# Side-chain requirements for a minibinder against an N-acetyltransferase domain

A surface rich in arginine poses a particular chemical problem: its charged groups are well solvated, and a partner must compensate for the water it displaces. The site examined here, on an N-acetyltransferase domain-containing protein, combined such a surface with exposed loop backbone and nonpolar patches. Variants of a 76-residue minibinder, which met the site through two helices and a long acidic, aromatic loop, were compared against it. All structures and changes in binding came from computation, and none was measured.

Target sequence: MPVTLERVDQACWENDEQVRLDLTRIYEDAPKERVPAQAVLPFIEQHLKAKHFFACAHFNDRLLGAAAIQEGQDRAWWLSELCVRKTTRRRGVGSRLMALLGEQAKQEGRKLRIDISSLPLADQVLLSKLGYRPSTSAERPTPDQPLTSNFVELDPQGKG

Starting binder sequence: NKPRVVFEPGMTVQEVYNLGDQILYYYDNGLLTFRDADQYMDEFSEFGKEYFGGYEEEYEDEFDDYYYDESDYYDQ

In silico complex, binder last:
Amino acid sequence: MPVTLERVDQACWENDEQVRLDLTRIYEDAPKERVPAQAVLPFIEQHLKAKHFFACAHFNDRLLGAAAIQEGQDRAWWLSELCVRKTTRRRGVGSRLMALLGEQAKQEGRKLRIDISSLPLADQVLLSKLGYRPSTSAERPTPDQPLTSNFVELDPQGKG
Amino acid sequence: NKPRVVFEPGMTVQEVYNLGDQILYYYDNGLLTFRDADQYMDEFSEFGKEYFGGYEEEYEDEFDDYYYDESDYYDQ
């Protein structure tokens, strides 16, 4: 799919009706054990209210996929809840979004991190193929969250 | 009875992108079933490969099912 990267922050969410529709539709397609239907809007709104953003796969005037991005104290991006709309699956949208995020992180000098505590093993294998490696230290996304050492990290400025 | 989406030689890349957007519009408004939208999205991809040499480098789709049970994929 011919997609580009779009950041959706609270201002974008509040000012763009199509973004609200598309981002909601994306997470309505998430596994219900991750995001139950009644939790979709609270999840999006709480993430944005906390001054985080969604990195989205943008096609023409639509969003086809998204990942929740949270900036840590060391400017690393913590990525969670990657989701692609059902109608566009099996067309490489998710892999393209991950590649675009890697390029943007490289341009901004940021590490990418993913908490693997509840991540399926198959997805952990996919991350390893992209060069993500287990962390040897404990970190936290924000000061009010507990430390975790159970994450993988990609440093686009270093070797993979 | 389903809305028609037609890809023709001579279209610009932007005109083809607008047809892709139209497929999603029809699906989102209940005018196409999931199966019909999926078939049109395949036509979109094949047209791009044949007439433009591809819209972008083809990526593996393994991350499209990140976190997912495949049963959700076929429930439409």

Each trial was compared with the parent, meaning the best design up to that point. Substitutions always refer to the binder.

## 1. p.Asp21Gln/p.Tyr59Trp

The prediction flagged p.Asp21Gln/p.Tyr59Trp as possibly making no difference to affinity. In the first helix, Gln21 exchanged a salt bridge with target Arg62 for a hydrogen bond to target Asn60. In the loop, Trp59 kept target Ser95 and reached Leu130, but gave up Gly92, Arg96 and Ala99. Gains and losses may have balanced, and the starting design remained the parent.

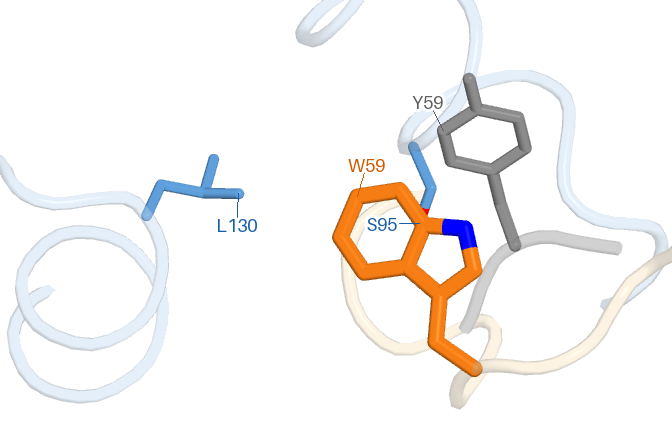
p.Tyr59Trp (old side chain gray, new orange) beside target Ser95 and Leu130 (blue), with the old binder laid onto the new pose. The close-ups each come from a single predicted structure, whose polar contacts are dashed; the text counts only contacts that most of the models share.

## 2. p.Gln14Tyr/p.Asp21Gln

In a word, predicted binding with p.Gln14Tyr/p.Asp21Gln was worse. Gln14, in the first helix, had hydrogen-bonded to target Asn60, whereas tyrosine found no lasting partner. Gln21 again traded its salt bridge for a bond to that asparagine. Since Gln21 had also appeared in a neutral variant, Tyr14 was the likelier cause, although it was not isolated. The parent was kept.

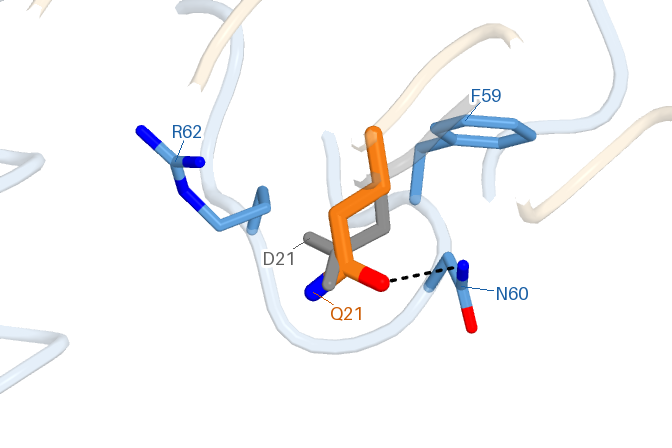
p.Asp21Gln with target Phe59, Asn60 and Arg62.

## 3. p.Met41Phe/p.Ser45Glu

Relative to the parent, p.Met41Phe/p.Ser45Glu was predicted to benefit binding. In the second helix, Phe41 preserved methionine's contacts with target Met1 and Arg91 and extended them to Thr87 and Thr88. Ser45 had lacked a stable partner, but glutamate formed a salt bridge with target Arg91 and a hydrogen bond to the backbone of target Met1. The broader ring, the added charge or both could have been responsible. This variant became the parent.

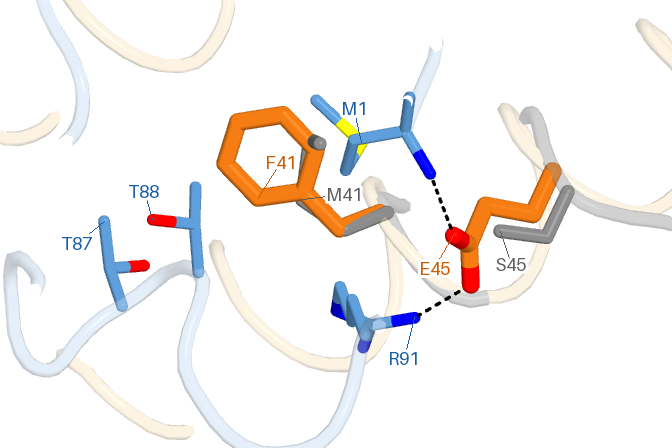
p.Met41Phe/p.Ser45Glu with target Met1, Thr87, Thr88 and Arg91.

## 4. p.Asp28Tyr/p.Tyr66Ala

Carrying p.Asp28Tyr/p.Tyr66Ala, the binder was expected to attach far less firmly. No reliable complex emerged, so only the former contacts could be interpreted. Asp28, in the first helix, had paired with target Arg25, Arg62 and Arg85, while loop residue Tyr66 had rested against target Leu82, Leu119 and Asp123. Removing either the charge or the ring could have been costly, and neither substitution was retained.

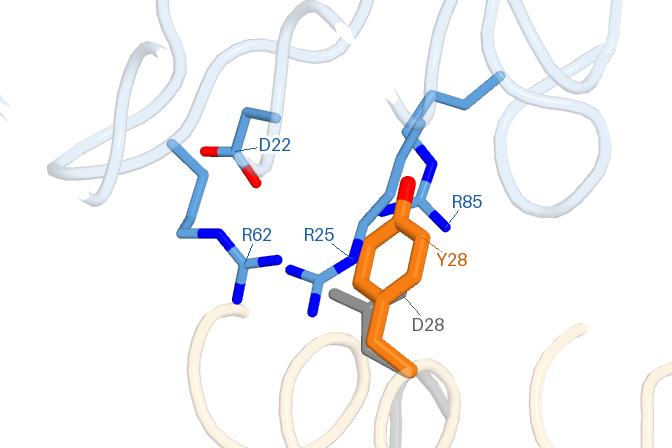
p.Asp28Tyr laid onto the parent's pose, with target Asp22, Arg25, Arg62 and Arg85.

## 5. p.Tyr27Asn/p.Tyr68Phe

The prediction for p.Tyr27Asn/p.Tyr68Phe signalled a possible large loss of affinity. Tyr27, in the first helix, had lain against target Thr87, and loop residue Tyr68 against target Arg89. Asparagine offered less surface and phenylalanine lacked the hydroxyl, but the variant could not be placed with confidence, and these modest contacts did not explain so large an effect. The parent stood.

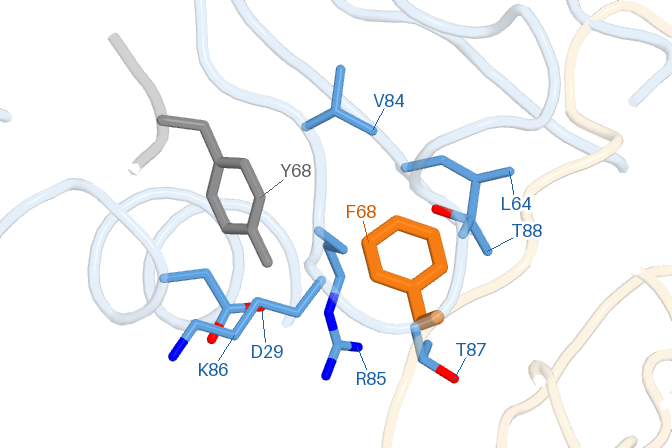
p.Tyr68Phe laid onto the parent's pose, with target Asp29, Leu64 and Val84 through Thr88.

## 6. p.Asp28Gln/p.Asp64Val

Put briefly, modelled binding with p.Asp28Gln/p.Asp64Val was far worse. Loop residue Asp64 had hydrogen-bonded to the target backbone from Arg90 through Gly94, an arrangement well suited to a carboxylate and unavailable to a valine side chain. Gln28 remained polar but lacked the charge that had complemented the target's arginines. Either loss may explain why no dependable pose was found, and both substitutions were dropped.

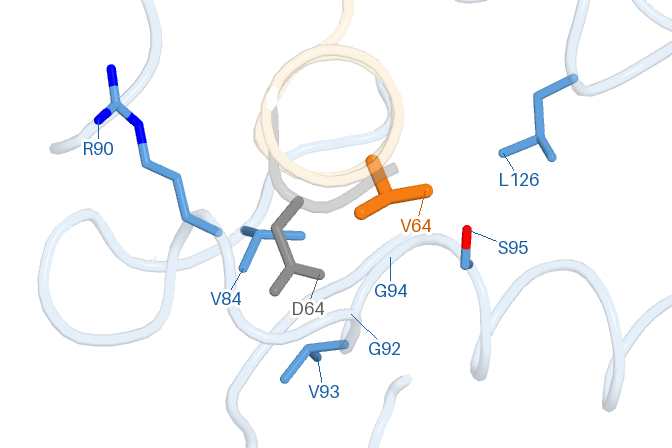
p.Asp64Val with target Val84, Arg90, Gly92 through Ser95, and Leu126.

## 7. p.Leu24Asn/p.Phe41Gln

Against the parent, p.Leu24Asn/p.Phe41Gln was computed to be strongly detrimental to binding. Leu24, in the first helix, had touched target Arg62 and Leu64, and Phe41 had covered the patch around target Thr87 and Thr88. Polar amides probably replaced these nonpolar surfaces poorly, although the bound arrangement was too uncertain to inspect. The parent was unchanged.

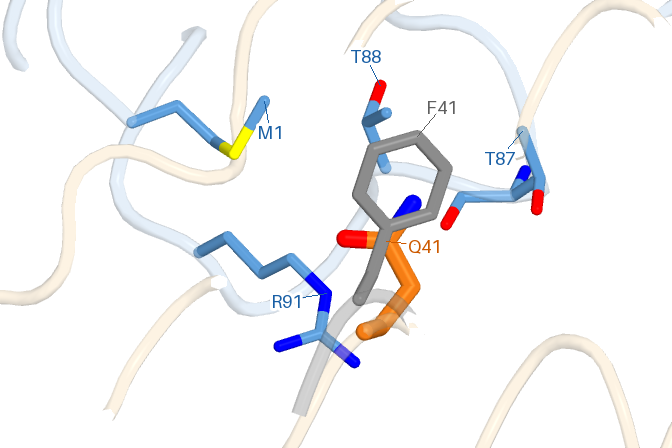
p.Phe41Gln laid onto the parent's pose, with target Met1, Thr87, Thr88 and Arg91.

## 8. p.Tyr67Leu/p.Gln76Met

With p.Tyr67Leu/p.Gln76Met, the binder was predicted to hold about as firmly as before. Loop residue Tyr67 had contacted target Pro31, Arg34, Glu81, Leu119, Pro120 and Asp123, of which leucine kept only Asp123. The binder's terminal residue also lost touch with target Lys86. These contacts apparently contributed little, but the variant did not displace the parent.

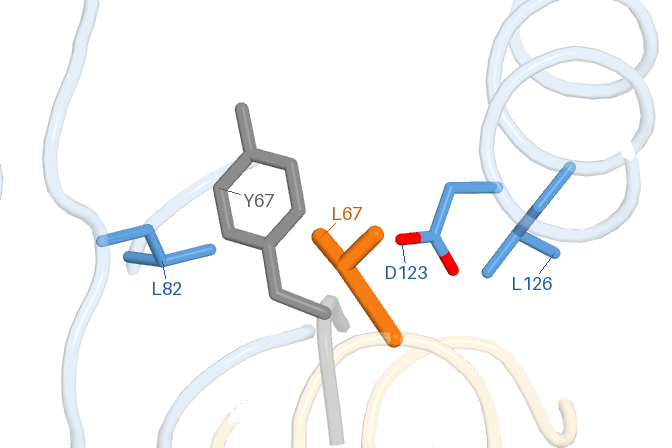
p.Tyr67Leu with target Leu82, Asp123 and Leu126, the old binder laid onto the new pose.

## 9. p.Phe41Met/p.Tyr73Arg

The pair p.Phe41Met/p.Tyr73Arg was flagged as possibly neutral for predicted affinity. Restoring methionine gave up target Thr87 and Thr88, and Arg73 lost the loop tyrosine's contact with target Arg90. This tolerance hinted that Glu45 had mattered more than Phe41 in trial 3, although the second substitution clouded the comparison. The parent, with Phe41, was retained.

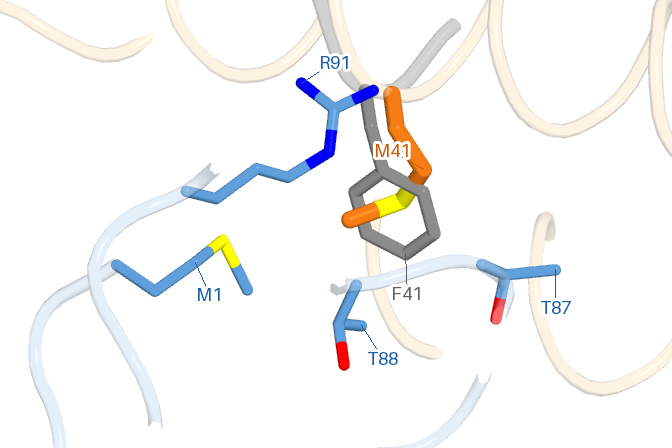
p.Phe41Met with target Met1, Thr87, Thr88 and Arg91.

## 10. p.Asp21Tyr/p.Phe41Tyr

In short, the computed outcome of p.Asp21Tyr/p.Phe41Tyr was far worse. In the parent, Asp21 had hydrogen-bonded to target Asn60, close to the like charge of target Asp61. A ring there may have been too bulky, or the new hydroxyl at position 41 awkward to bury. Without a trustworthy structure, neither explanation could be checked, and the variant was set aside.

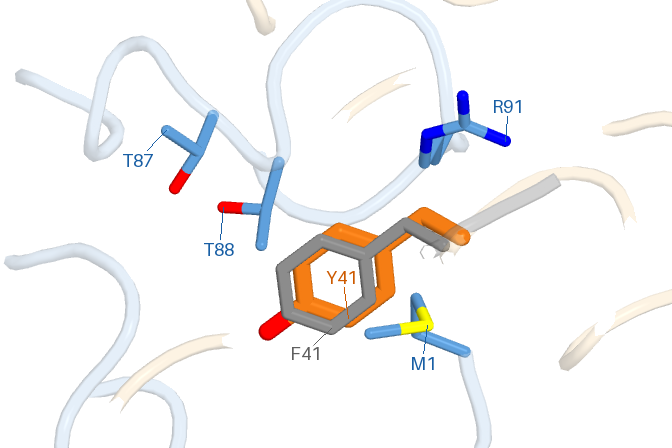
p.Phe41Tyr with target Met1, Thr87, Thr88 and Arg91.

## 11. p.Gln14Lys/p.Leu24Phe

Compared with the parent, p.Gln14Lys/p.Leu24Phe was predicted to impair binding severely. Lys14 made no persistent contact, and target Asn60 lost its hydrogen bonds from binder positions 14 and 18. Phe24 kept leucine's partners and added target Thr88, while salt bridges appeared elsewhere. The larger ring may have unsettled the first helix, but the contacts did not fully explain the decline. Neither substitution was kept.

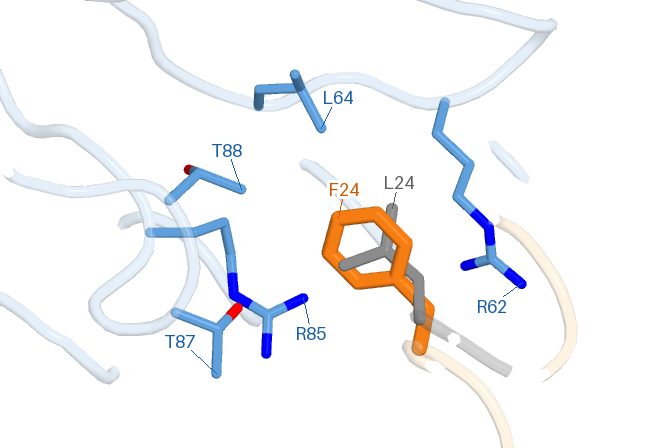
p.Leu24Phe with target Arg62, Leu64, Arg85, Thr87 and Thr88.

## 12. p.Gln14Ser/p.Phe63Gln

Bearing p.Gln14Ser/p.Phe63Gln, the binder was expected to attach with roughly equal firmness. Ser14 lost the bond to target Asn60. In the loop, Gln63 abandoned a largely nonpolar patch that included target Leu82, Met98, Leu126, Leu127 and Leu130. The contacts did not explain this tolerance, which cautioned against equating an extensive contact with an essential one. The parent remained.

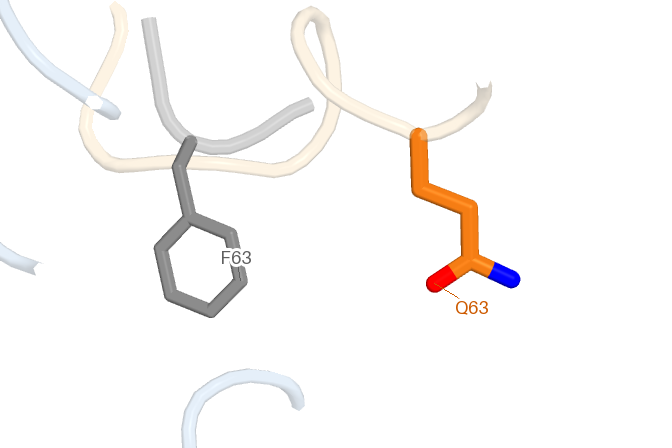
p.Phe63Gln, with the old binder laid onto the new pose and no target residue near enough to draw.

## 13. p.Asp38Trp/p.Asp64Ser

Modelling flagged p.Asp38Trp/p.Asp64Ser for a possible steep fall in affinity. Tryptophan removed the second-helix carboxylate that had paired with target Arg91. Serine, although able to hydrogen-bond, was shorter than Asp64 and uncharged, and so was probably a poor match for the target's loop backbone. No convincing complex was obtained, and the parent was kept.

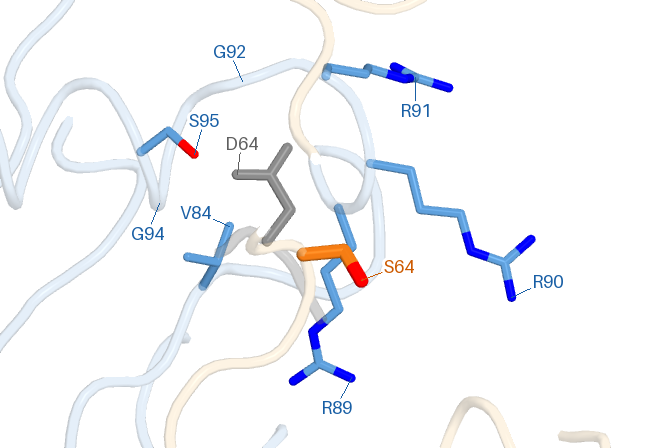
p.Asp64Ser with target Val84, Arg89 through Gly92, Gly94 and Ser95.

## 14. p.Phe41Arg/p.Asp64Gly

Summed up, predicted binding with p.Phe41Arg/p.Asp64Gly was far worse. Arginine brought positive charge to a position that had faced target Arg91, while glycine deleted the side chain that had engaged the target backbone. The pose was unresolved and the variant was discarded. Large losses with valine, serine and glycine all implicated Asp64, although each had come with another substitution.

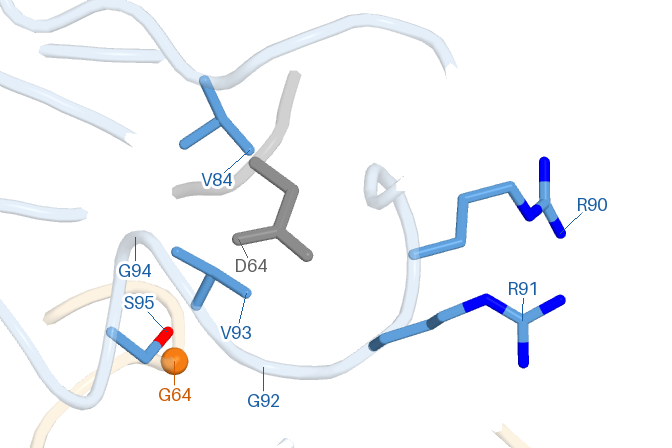
p.Asp64Gly laid onto the parent's pose, with target Val84 and Arg90 through Ser95.

## 15. p.Tyr17Leu/p.Leu24Tyr

By prediction, p.Tyr17Leu/p.Leu24Tyr was likely to be detrimental relative to the parent. In the first helix, Leu17 exchanged target Pro2 and Phe59 for Met1, while Tyr24 reached target Arg85 and hydrogen-bonded to target Thr88. The binder shifted, and the parent's hydrogen bonds from Gln14, Asn18 and Asp21 to target Asn60 disappeared. These losses seemingly outweighed the new contacts, and the parent stood.

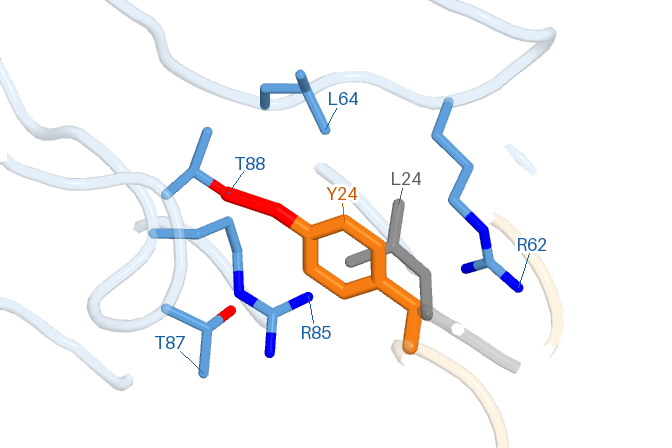
p.Leu24Tyr with target Arg62, Leu64, Arg85, Thr87 and Thr88.

## 16. p.Asp61Asn/p.Glu62Tyr

Carrying p.Asp61Asn/p.Glu62Tyr, the binder was predicted to attach more firmly. In the loop, Asn61 stayed against target Arg90 and added hydrogen bonds to the backbone of target Arg90 and Gly92. Tyr62 gave up a salt bridge with target Lys129, retained target Leu126 and gained a backbone hydrogen bond with target Ser95. Better seating of the loop may have outweighed the lost charges, though neither substitution could be credited alone. This variant became the parent.

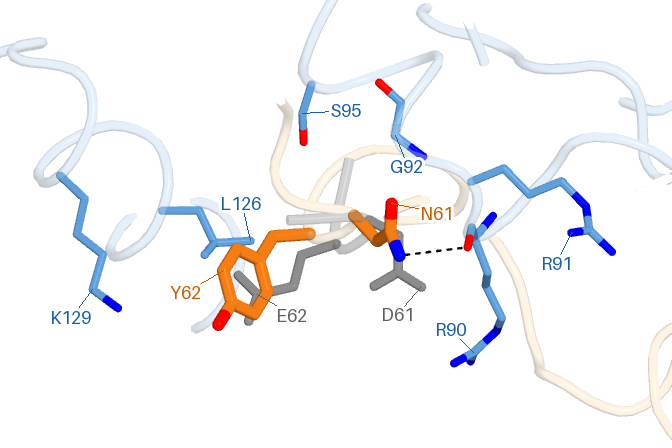
p.Asp61Asn/p.Glu62Tyr with target Arg90, Arg91, Gly92, Ser95, Leu126 and Lys129.

## 17. p.Tyr27Arg/p.Glu45Leu

The computation marked p.Tyr27Arg/p.Glu45Leu as a possible major loss of affinity. Arginine replaced the ring beside target Thr87, and leucine could not maintain the salt bridge to target Arg91. Both made the binder less negative opposite a basic surface, a plausible reason why no well-defined complex formed. Neither was carried forward.

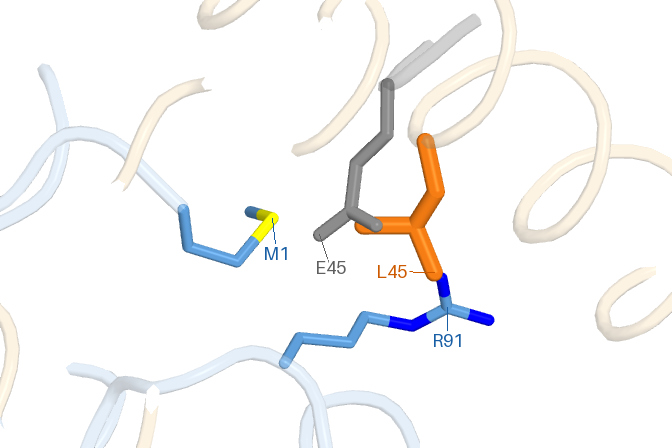
p.Glu45Leu laid onto the parent's pose, with target Met1 and Arg91.

## 18. p.Phe44Ile/p.Glu45Met

In a word, modelled binding with p.Phe44Ile/p.Glu45Met was worse. Phe44, in the second helix, had lain against target Met1, Pro2 and Phe59, none of which isoleucine consistently reached. Met45 touched target Met1 and Arg91 but could form no salt bridge. Lost aromatic contact and lost charge were both credible causes, and the parent was retained.

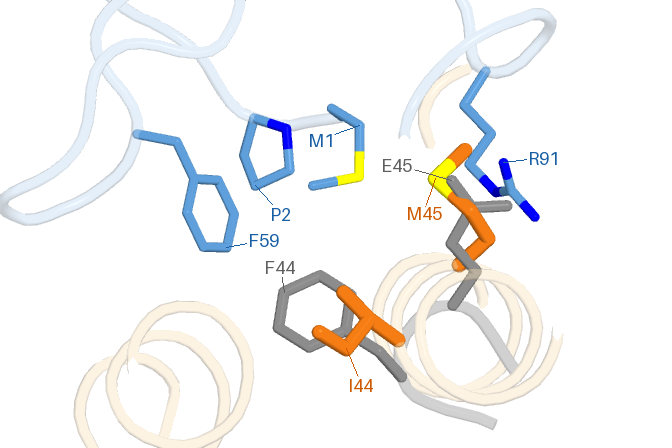
p.Phe44Ile/p.Glu45Met with target Met1, Pro2, Phe59 and Arg91.

## 19. p.Asp21Trp/p.Asp65Glu

Relative to the parent, p.Asp21Trp/p.Asp65Glu was expected to be highly detrimental to binding. Trp21 leaned on target Arg62 instead of bonding to target Asn60, which also lost its bond from binder Gln14. In the loop, Glu65 only grazed target Arg90, and the salt bridges to it from positions 65 and 70 disappeared. Bulk in the helix or altered reach in the loop may have been responsible. The variant was dropped.

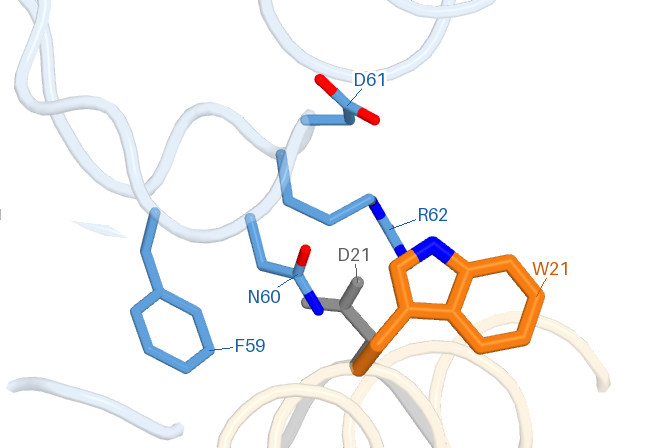
p.Asp21Trp with target Phe59, Asn60, Asp61 and Arg62.

## The resulting design and the preferences of the site

The best design was that of trial 16, which carried p.Met41Phe/p.Ser45Glu/p.Asp61Asn/p.Glu62Tyr. It was predicted to bind far better than the starting design, and its interface was modelled with confidence.

Final binder sequence: NKPRVVFEPGMTVQEVYNLGDQILYYYDNGLLTFRDADQYFDEFEEFGKEYFGGYEEEYENYFDDYYYDESDYYDQ

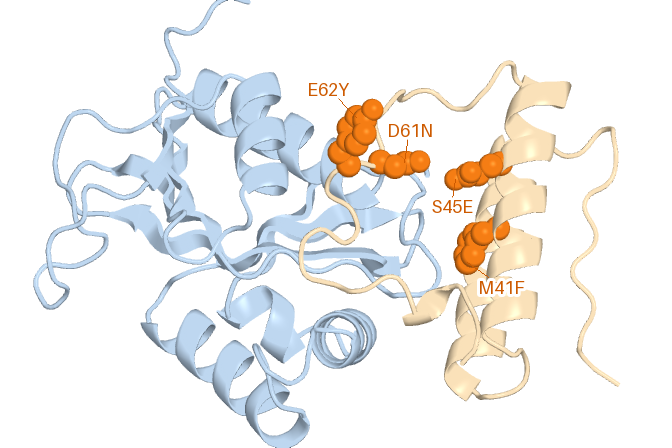
The final complex, with the target pale blue, the binder pale orange and side chains differing from the start as orange spheres.

The predictions favored well-placed carboxylates on the binder: Asp64 against the backbone of the target's Arg90 to Gly94 segment, Asp28 among target Arg25, Arg62 and Arg85, and Asp38 and Glu45 beside target Arg91. Around these, they favored nonpolar contact from Tyr17, Leu24, Tyr27 and Phe44, with phenylalanine or methionine at position 41. Compact polar groups suited target Asn60, and Asn61 with Tyr62 suited the target surface around Gly92 and Ser95. Because substitutions came in pairs, each assignment remained an inference, with Asp64 among the best supported.

The predictions disfavored variants that removed those carboxylates, put aromatic rings at binder positions 21 or 24, or introduced amides or arginine at positions 27 or 41. Positions 63, 67, 73 and 76 tolerated the replacements tried. Overall, they favored keeping the polar partners of the target's arginines and exposed backbone in register over simply enlarging the contact surface.